# An antibody Fv against a DUF4440 domain protein

The target is a DUF4440 domain-containing protein from Bacteroidota: MIRGEVWKTVRGINRHWAVTEDMDSLALLLHPDMVMVSPDSKEPIRGRKQIVESYRGYARYAQTVSLVEREPSVQLYHNNKTAVVTYLYDLVIKVPSGETQQYSGRDMYTLIFEGGRWVAVAQHYSSLP

The starting Fv, with heavy chain (HC) and light chain (LC) each numbered sequentially: VH: EVQLVESGGGLVQPGGSLRLSCAASEFTVEERRMSWVRQAPGKGLEWVSVIDFDEEIGYADSVKGRFTISRDSSKNTLYLQMNSLRAEDTAVYYCARHHGTDYFHYWGQGTLVTVSS VL: DIQMTQPPSPLFASVGDRVTITCRASQSIYYVLAWYQQKPGKAPKLLIYKASILRSGVPSRFSGSGSETEFTLTISSLQPDDFATYYCQQYYNSPATFGQGTKVEIK

Co-folded model of the target and the binder:
């Protein structure tokens, strides 16, 4: 139940940036002070606003053909108020040239339960070889 | 169906003020990035102002300091307060809702503002 | 700001013609470009986003192409309903900026 709600929140985040391209709805699932670490940037991206702009930039640049999450794991801590979520992903995108590109990787989210809902406070993803 | 209905346009003298309203239906105006876009008679489209869900606000240089964008969640309405109006502000004013990638997905019908002596 | 340039003046055409409208950006915007149609007294109507993707309900005679700095809107066989002004718009950077419009008029 609780793990299911956490996973649903993470899947909601992914649906918003990849499927619906709805950055306003995406922002509602992110903590204002969220931090994102990715292979695309030397420095972490700090703050919900900057993270949302990073996802907006992706949605302008690429068209998600498919995003598949595999082997999700949800760990609960702090009296079920903190969650760590990990999963493998397969992402297929189409870039401006028309070329299709494939990426496989792993993702980790940290979420807290605050104000009656789960919000992401940290994310790290990296590519698989 | 998403609808945006502008009102409050009219004839005003230079130096005067007007407040435009944009009533939204089928979505919560405070949760979306919203803009005002204007079009002078016989001219092209010019972006005027934006407000997003975080209350971050932007203005075109031509209106900065004179126009104020705001919204009222209880009425689900976007506003544009226009002060110190000039002849070059004469235009049809549209409110628009952004797509998440920032093109203008939904437009209202527009309201005419005429600034004339 | 990113300047968007459309060829000036009316583009004259007849029903059935293939019509091509161009749009140039002052810097690369990849394909982050929208096209709008506007008829007199009406609000602009989104036709195309991401340079080439038609909005649902837009007739298939409309198509878009291009990337980086050069873009085109094509009407394969002009219909009476297509006499209008067409605007390109970049949404790559703030502020969003529009071309000055290209009016398609009857020849």
């Amino acid at each position: 139940m609780i793990r299911g709600e956490v996973w649903k929140t993470v899947r909601g985040i992914n649906r918003h940036w990849a499927v619906t391209e709805d950055m306003d709805s995406l922002a509602l699932l992110l903590h204002p002070d969220m931090v994102m670490v990715s292979p695309d940037s030397k420095e972490p991206i700090r703050g919900r606003k900057q993270i949302v702009e990073s996802y907006r930039g992706y949605a302008r640049y690429a068209q998600t053909v498919s995003l598949v999450e595999r082997e999700p794991s949800v760990q609960l801590y702090h009296n079920n108020k903190t969650a760590v979520v990990t999963y493998l992903y397969d992402l297929v995108i189409k870039v401006p040239s028309g070329e299709t590109q494939q990426y496989s990787g792993r993702d980790m989210y940290t979420l807290i339960f605050e104000g009656g809902r789960w919000v992401a406070v940290a994310q790290h993803y990296s590519s698989l070889p | 169906e998403v609808q945006l209905v502008e009102s409050g346009g009219g004839l005003v003298q230079p130096g005067g003020s007007l407040r435009l309203s944009c009533a939204a239906s089928e979505f919560t105006v405070e949760e979306r990035r919203m803009s005002w876009v204007r079009q002078a008679p016989g001219k092209g489209l010019e972006w005027v102002s934006v407000i997003d869900f975080d209350e971050e606000i932007g203005y075109a240089d031509s209106v900065k300091g004179r126009f104020t964008i705001s919204r009222d969640s209880s009425k689900n309405t976007l506003y544009l307060q226009m002060n110190s109006l000039r002849a070059e502000d004469t235009a049809v004013y549209y409110c628009a809702r952004h797509h998440g990638t920032d093109y203008f997905h939904y437009w209202g019908q527009g309201t005419l503002v005429t600034v004339s002596s | 700001d990113i300047q968007m340039t459309q060829p000036p003046s009316p583009l004259f055409a007849s029903v059935g013609d293939r019509v091509t409208i161009t749009c140039r950006a002052s810097q690369s915007i990849y394909y982050v470009l929208a096209w709008y149609q506007q008829k007199p007294g009406k609000a602009p109507k989104l036709l195309i986003y991401k340079a080439s993707i038609l909005r649902s309900g837009v007739p298939s005679r409309f198509s878009g192409s291009g990337s980086e700095t050069e873009f085109t809107l094509t009407i394969s066989s002009l219909q009476p309903d297509d006499f209008a002004t067409y605007y390109c718009q970049q949404y790559y950077n703030s502020p969003a900026t529009f071309g000055q419009g290209t009016k398609v008029e009857i020849k």

Every structure and outcome here is a computer prediction, not a laboratory measurement.

## The light-chain loops and their heavy-chain neighbours

Will HC G100→S / LC Y31→T / LC V32→N let the binder engage the target more strongly? No, predicted binding is far weaker than for the starting design, which remains the incumbent. Originally, the HC G100 backbone hydrogen-bonds to target R56, LC Y31 bonds to the backbone of target Y61 and rests on P96, and LC V32 lies against target R60. The variant cannot be placed reliably, so no single replacement can be blamed.

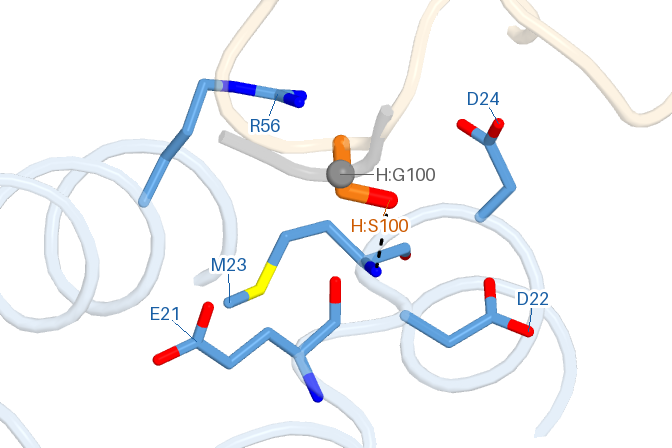
HC G100→S near target E21, D24 and R56, with the old side chain gray, the new one orange and target residues blue. These views use one predicted model apiece and draw its polar contacts as dashes; some don't hold up in repeat predictions, and the text doesn't count them.

How does LC K50→S compare with the incumbent? It probably underperforms by a wide margin. The lysine forms a salt bridge with target E21 and hydrogen-bonds to the backbone of target A59 and A62. The variant has no dependable pose, plausibly because serine lacks both the reach and the charge for that job.

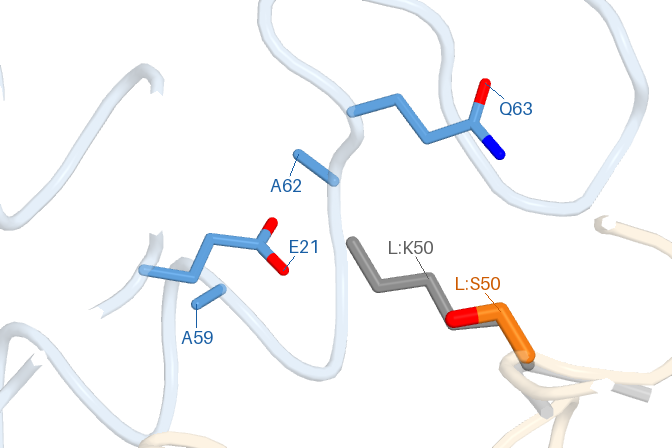
LC K50→S near target E21, A59 and A62.

True or false: HC E31→A / LC Y30→L / LC V32→W weakens the binder? True, predicted binding falls sharply. In the incumbent, HC E31 leans on target L28, LC Y30 grazes target P96, and LC V32 meets target R60. Tryptophan may crowd the space that valine fills, but an uncertain pose and simultaneous changes leave the cause open.

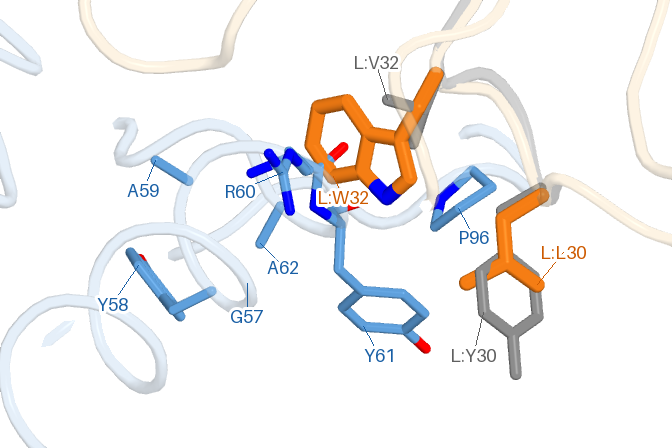
LC V32→W / LC Y30→L, laid onto the earlier design's pose, near target R60, Y61 and P96.

## Around target D24, R56 and R60

Would HC R33→E help or hurt the interaction? It is predicted to hurt badly. The arginine bonds to target D24 through its backbone and forms a salt bridge with target E53, although it sits near the like charges of target R56 and R60. Glutamate might seem to suit those arginines, yet no credible complex emerges. Repulsion from the acidic D24 and E53 is a possible reason.

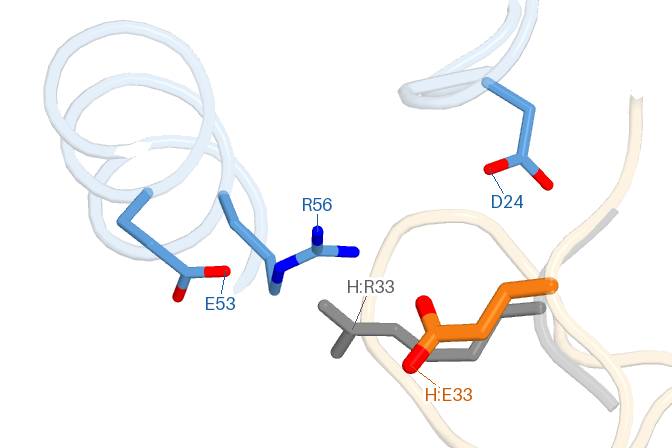
HC R33→E near target D24, E53 and R56.

Will HC G100→S / LC Y30→R / LC I53→N strengthen binding? No, it is expected to be much weaker. LC Y30 and LC I53 only brush target P96 and Q63, respectively, whereas the HC G100 backbone bonds to target R56. That makes the glycine replacement a suspect, though the variant's unresolved pose cannot confirm it.

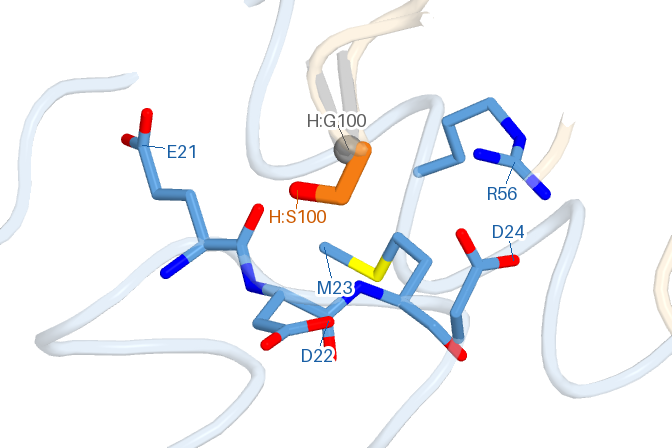
HC G100→S, laid onto the earlier design's pose, near target E21, D24 and R56.

How does HC G100→P fare against the incumbent? It probably does far worse. Glycine's backbone reaches target R56, while the proline variant finds no convincing position. Proline restricts the backbone and adds bulk, suggesting that this loop needs glycine's flexibility, its small size, or both.

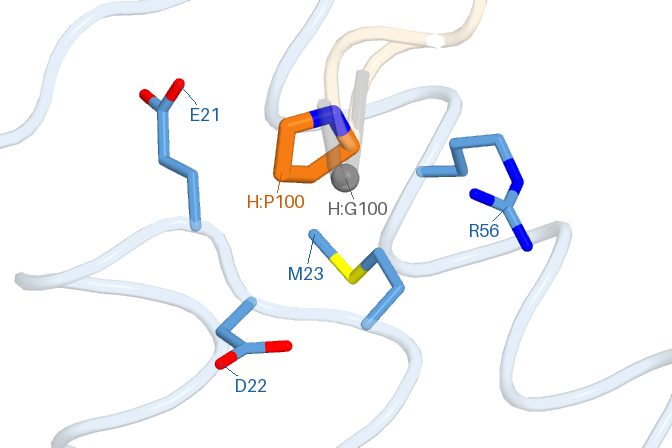
HC G100→P near target E21, D22 and R56.

True or false: LC Y31→F / LC V32→R / LC Y91→I makes a weaker binder? True, and the predicted loss is large. Phenylalanine lacks the hydroxyl that LC Y31 offers the target Y61 backbone. Arginine brings a positive charge to where LC V32 touches target R60, the residue also bound by the LC Y91 backbone. Either change could matter, but the new contacts cannot be determined.

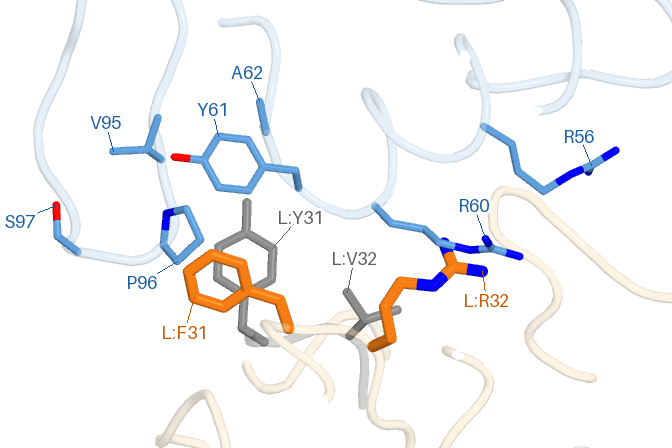
LC Y31→F / LC V32→R, laid onto the earlier design's pose, near target R60, Y61 and P96.

Would HC G100→L / LC Y30→D / LC V32→T help or hurt? It hurts substantially in the prediction, leaving the binder's placement unclear. The original residues meet target R56, P96 and R60, respectively. Leucine may be too bulky for the glycine site, although the LC replacements could also contribute.

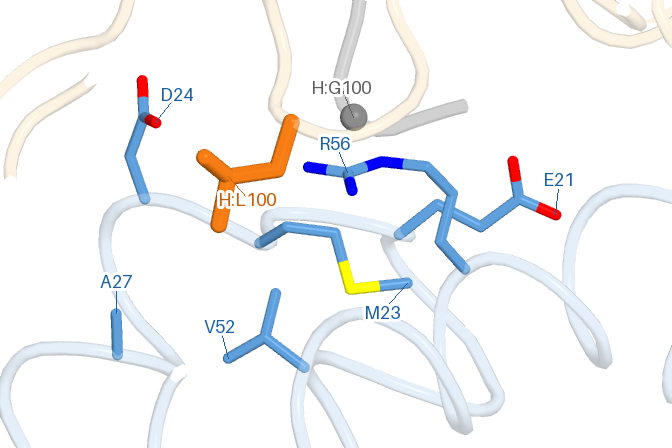
HC G100→L near target E21, D24 and R56.

Will HC G100→K / HC T101→L / LC Y91→K tighten the interaction? No, modelled binding is far weaker, with no trustworthy pose. HC T101 normally nestles against target E21, A59 and R60, and both its backbone and that of LC Y91 bond to R60. The new lysines may be unwelcome near target R56 and R60, but their effects cannot be separated from the leucine's.

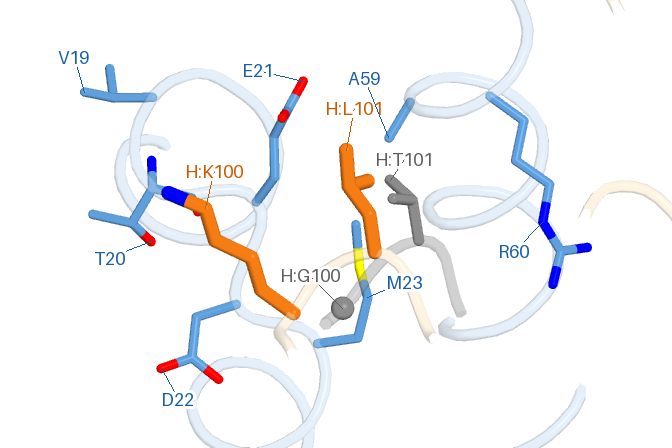
HC T101→L / HC G100→K near target E21, A59 and R60.

How does HC R32→S / HC R33→H / HC D102→Y compare with the incumbent? It probably falls well short. The original side chains form salt bridges with target D22, E53 and R60, respectively. The variant cannot be positioned with confidence, perhaps because it gives up these charge pairs together.

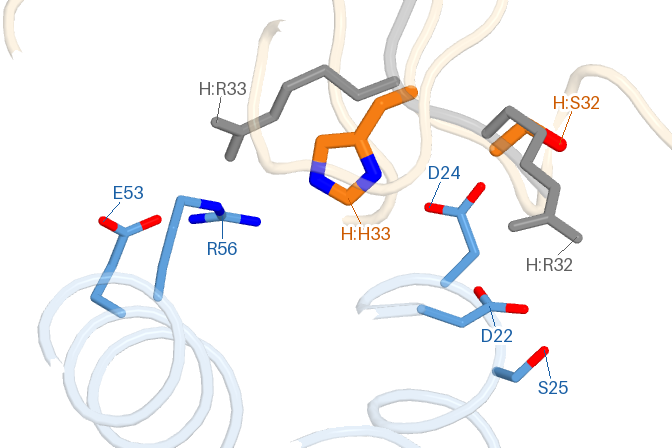
HC R33→H / HC R32→S near target D22, D24 and E53.

## The patches at target P96 and K49, and the heavy-chain loops

True or false: LC Y31→W weakens the binder? False, it is predicted to bind more strongly and becomes the incumbent. Tyrosine bonds to the target Y61 backbone and rests on P96. Tryptophan bonds to the backbone of target R60 and Y61 and spreads across Y61, A62, Q63, V95 and P96. Its broader ring probably covers this patch better while still donating a hydrogen bond. Elsewhere, HC F53 gains contact with target R48, and LC K50 bonds to target Q63.

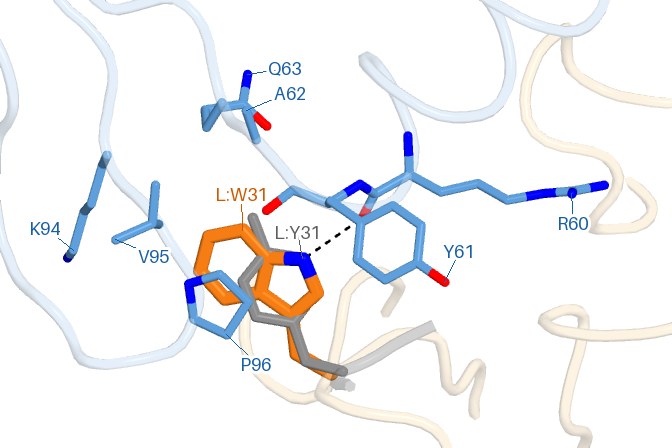
LC Y31→W near target R60, Y61, V95 and P96.

Would HC G100→S alone help or hurt the new incumbent? It is expected to hurt greatly. Here the glycine backbone bonds to target R56 and to the backbone of target E21, while the serine variant has no reliable placement. Even a small side chain seems to disturb this close approach, which could also account for the earlier variants containing this serine.

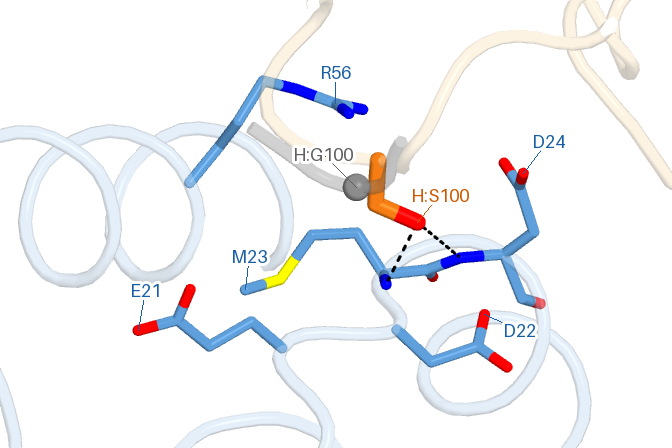
HC G100→S near target E21, D22 and R56.

Will HC D54→Y / HC E56→D / LC Y92→D let the binder engage more strongly? Yes, predicted binding improves, and this variant becomes the incumbent. HC Y54 gives up aspartate's salt bridge with target R48 and lies against target K49. The shorter HC D56 keeps the salt bridge to K49 but loses glutamate's packing there. LC D92 hydrogen-bonds to target Y61, where tyrosine only skimmed R60.

LC V32 also gains contact with target Y61, while LC W31 loses its bond to that residue's backbone. A ring along the lysine and an acid near R60 both make chemical sense, but no replacement can take the credit alone.

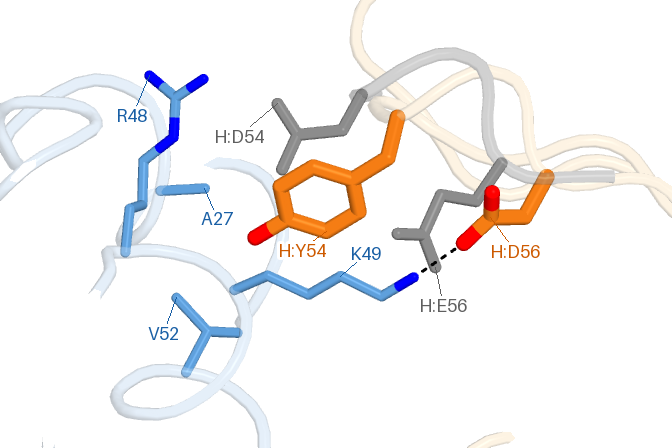
HC D54→Y / HC E56→D near target R48, K49 and V52.

How does LC W31→T measure up to the incumbent? It probably underperforms severely. Threonine touches only target P96, losing the bond to the target R60 backbone and the coverage of Y61, A62, Q63 and V95. LC V32 and LC D92 also lose their contacts with target Y61. The large ring apparently helps seat the neighbouring residues too.

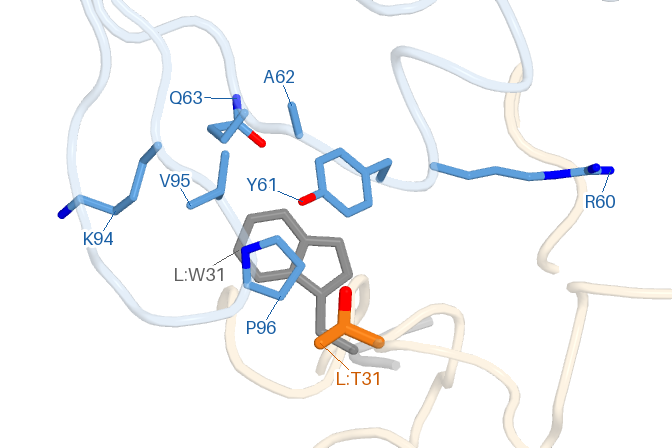
LC W31→T near target Y61, V95 and P96.

True or false: HC R32→G / HC G100→D / LC Y30→I weakens binding? True, it is predicted to be far weaker, with no settled pose. In the incumbent, HC R32 pairs with target D22, rests on D24 and bonds to S25, while LC Y30 lies against target Y61 and P96. Glycine removes the arginine's reach, and aspartate at HC 100 adds a side chain and a like charge beside target E21. Each is a plausible contributor.

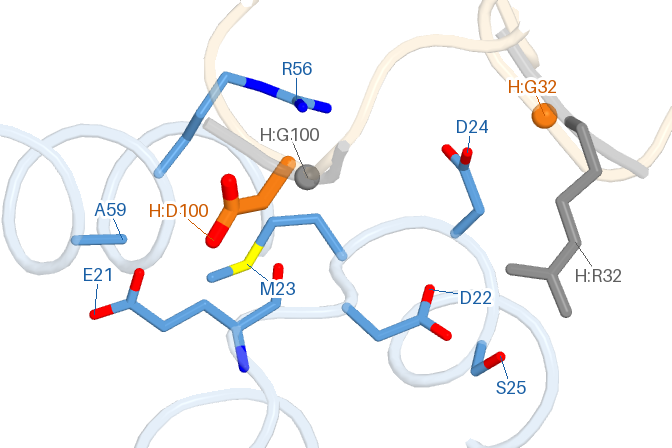
HC G100→D / HC R32→G near target E21, D22 and S25.

Would HC R33→M help or hurt? It is predicted to help, and the variant becomes the incumbent. Methionine keeps the backbone bond to target D24, giving up the salt bridge with target E53 but also the repulsion from target R56 and R60. A neutral side chain may suit this mixed-charge site better than either arginine or glutamate.

The surroundings shift as well. HC T101 bonds to target R56, LC Y30 meets target R60, and HC D102 approaches the like charge of target E21. HC H99 loses contact with E21, and HC G100 loses its bonds to E21 and R56, so those bonds alone cannot explain the preference for glycine.

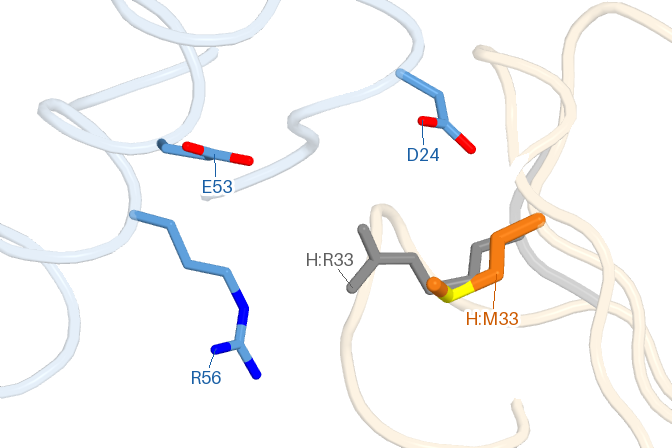
HC R33→M near target D24, E53 and R56.

## The whole interface

The best design carries HC R33→M / HC D54→Y / HC E56→D / LC Y31→W / LC Y92→D. It has a confidently modelled interface and is predicted to bind far better than the start: VH: EVQLVESGGGLVQPGGSLRLSCAASEFTVEERMMSWVRQAPGKGLEWVSVIDFYEDIGYADSVKGRFTISRDSSKNTLYLQMNSLRAEDTAVYYCARHHGTDYFHYWGQGTLVTVSS VL: DIQMTQPPSPLFASVGDRVTITCRASQSIYWVLAWYQQKPGKAPKLLIYKASILRSGVPSRFSGSGSETEFTLTISSLQPDDFATYYCQQYDNSPATFGQGTKVEIK

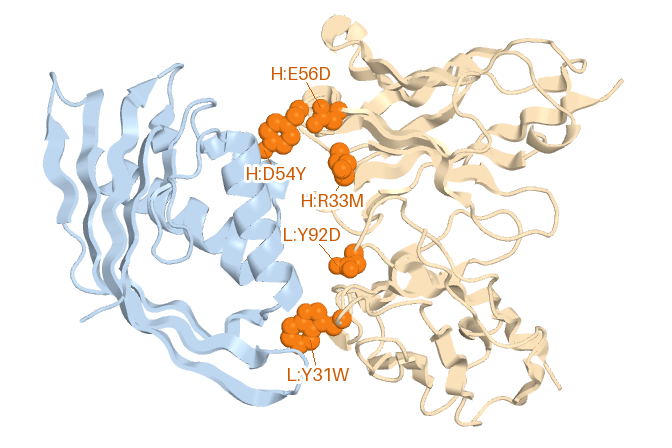
The final complex, with the target pale blue, the binder pale orange and side chains that differ from the start as orange spheres.

The predictions most clearly favor a broad, hydrogen-bonding aromatic at LC 31 over the target patch from Y61 to P96, a long positive side chain at LC 50 for target E21 and the nearby backbone, glycine at HC 100, and neutral methionine at HC 33.

With less direct evidence, they favor HC R32 against target D22, HC F53 across target A27 and L28, and HC Y54 and D56 at target K49. Acidic side chains complement the target's arginines: in the final model, HC D102 pairs with R56 and LC D92 with R60, where LC V32 also rests.

The predictions argue against adding a side chain at HC 100, shrinking LC 31 or LC 50, and placing an acid at HC 33.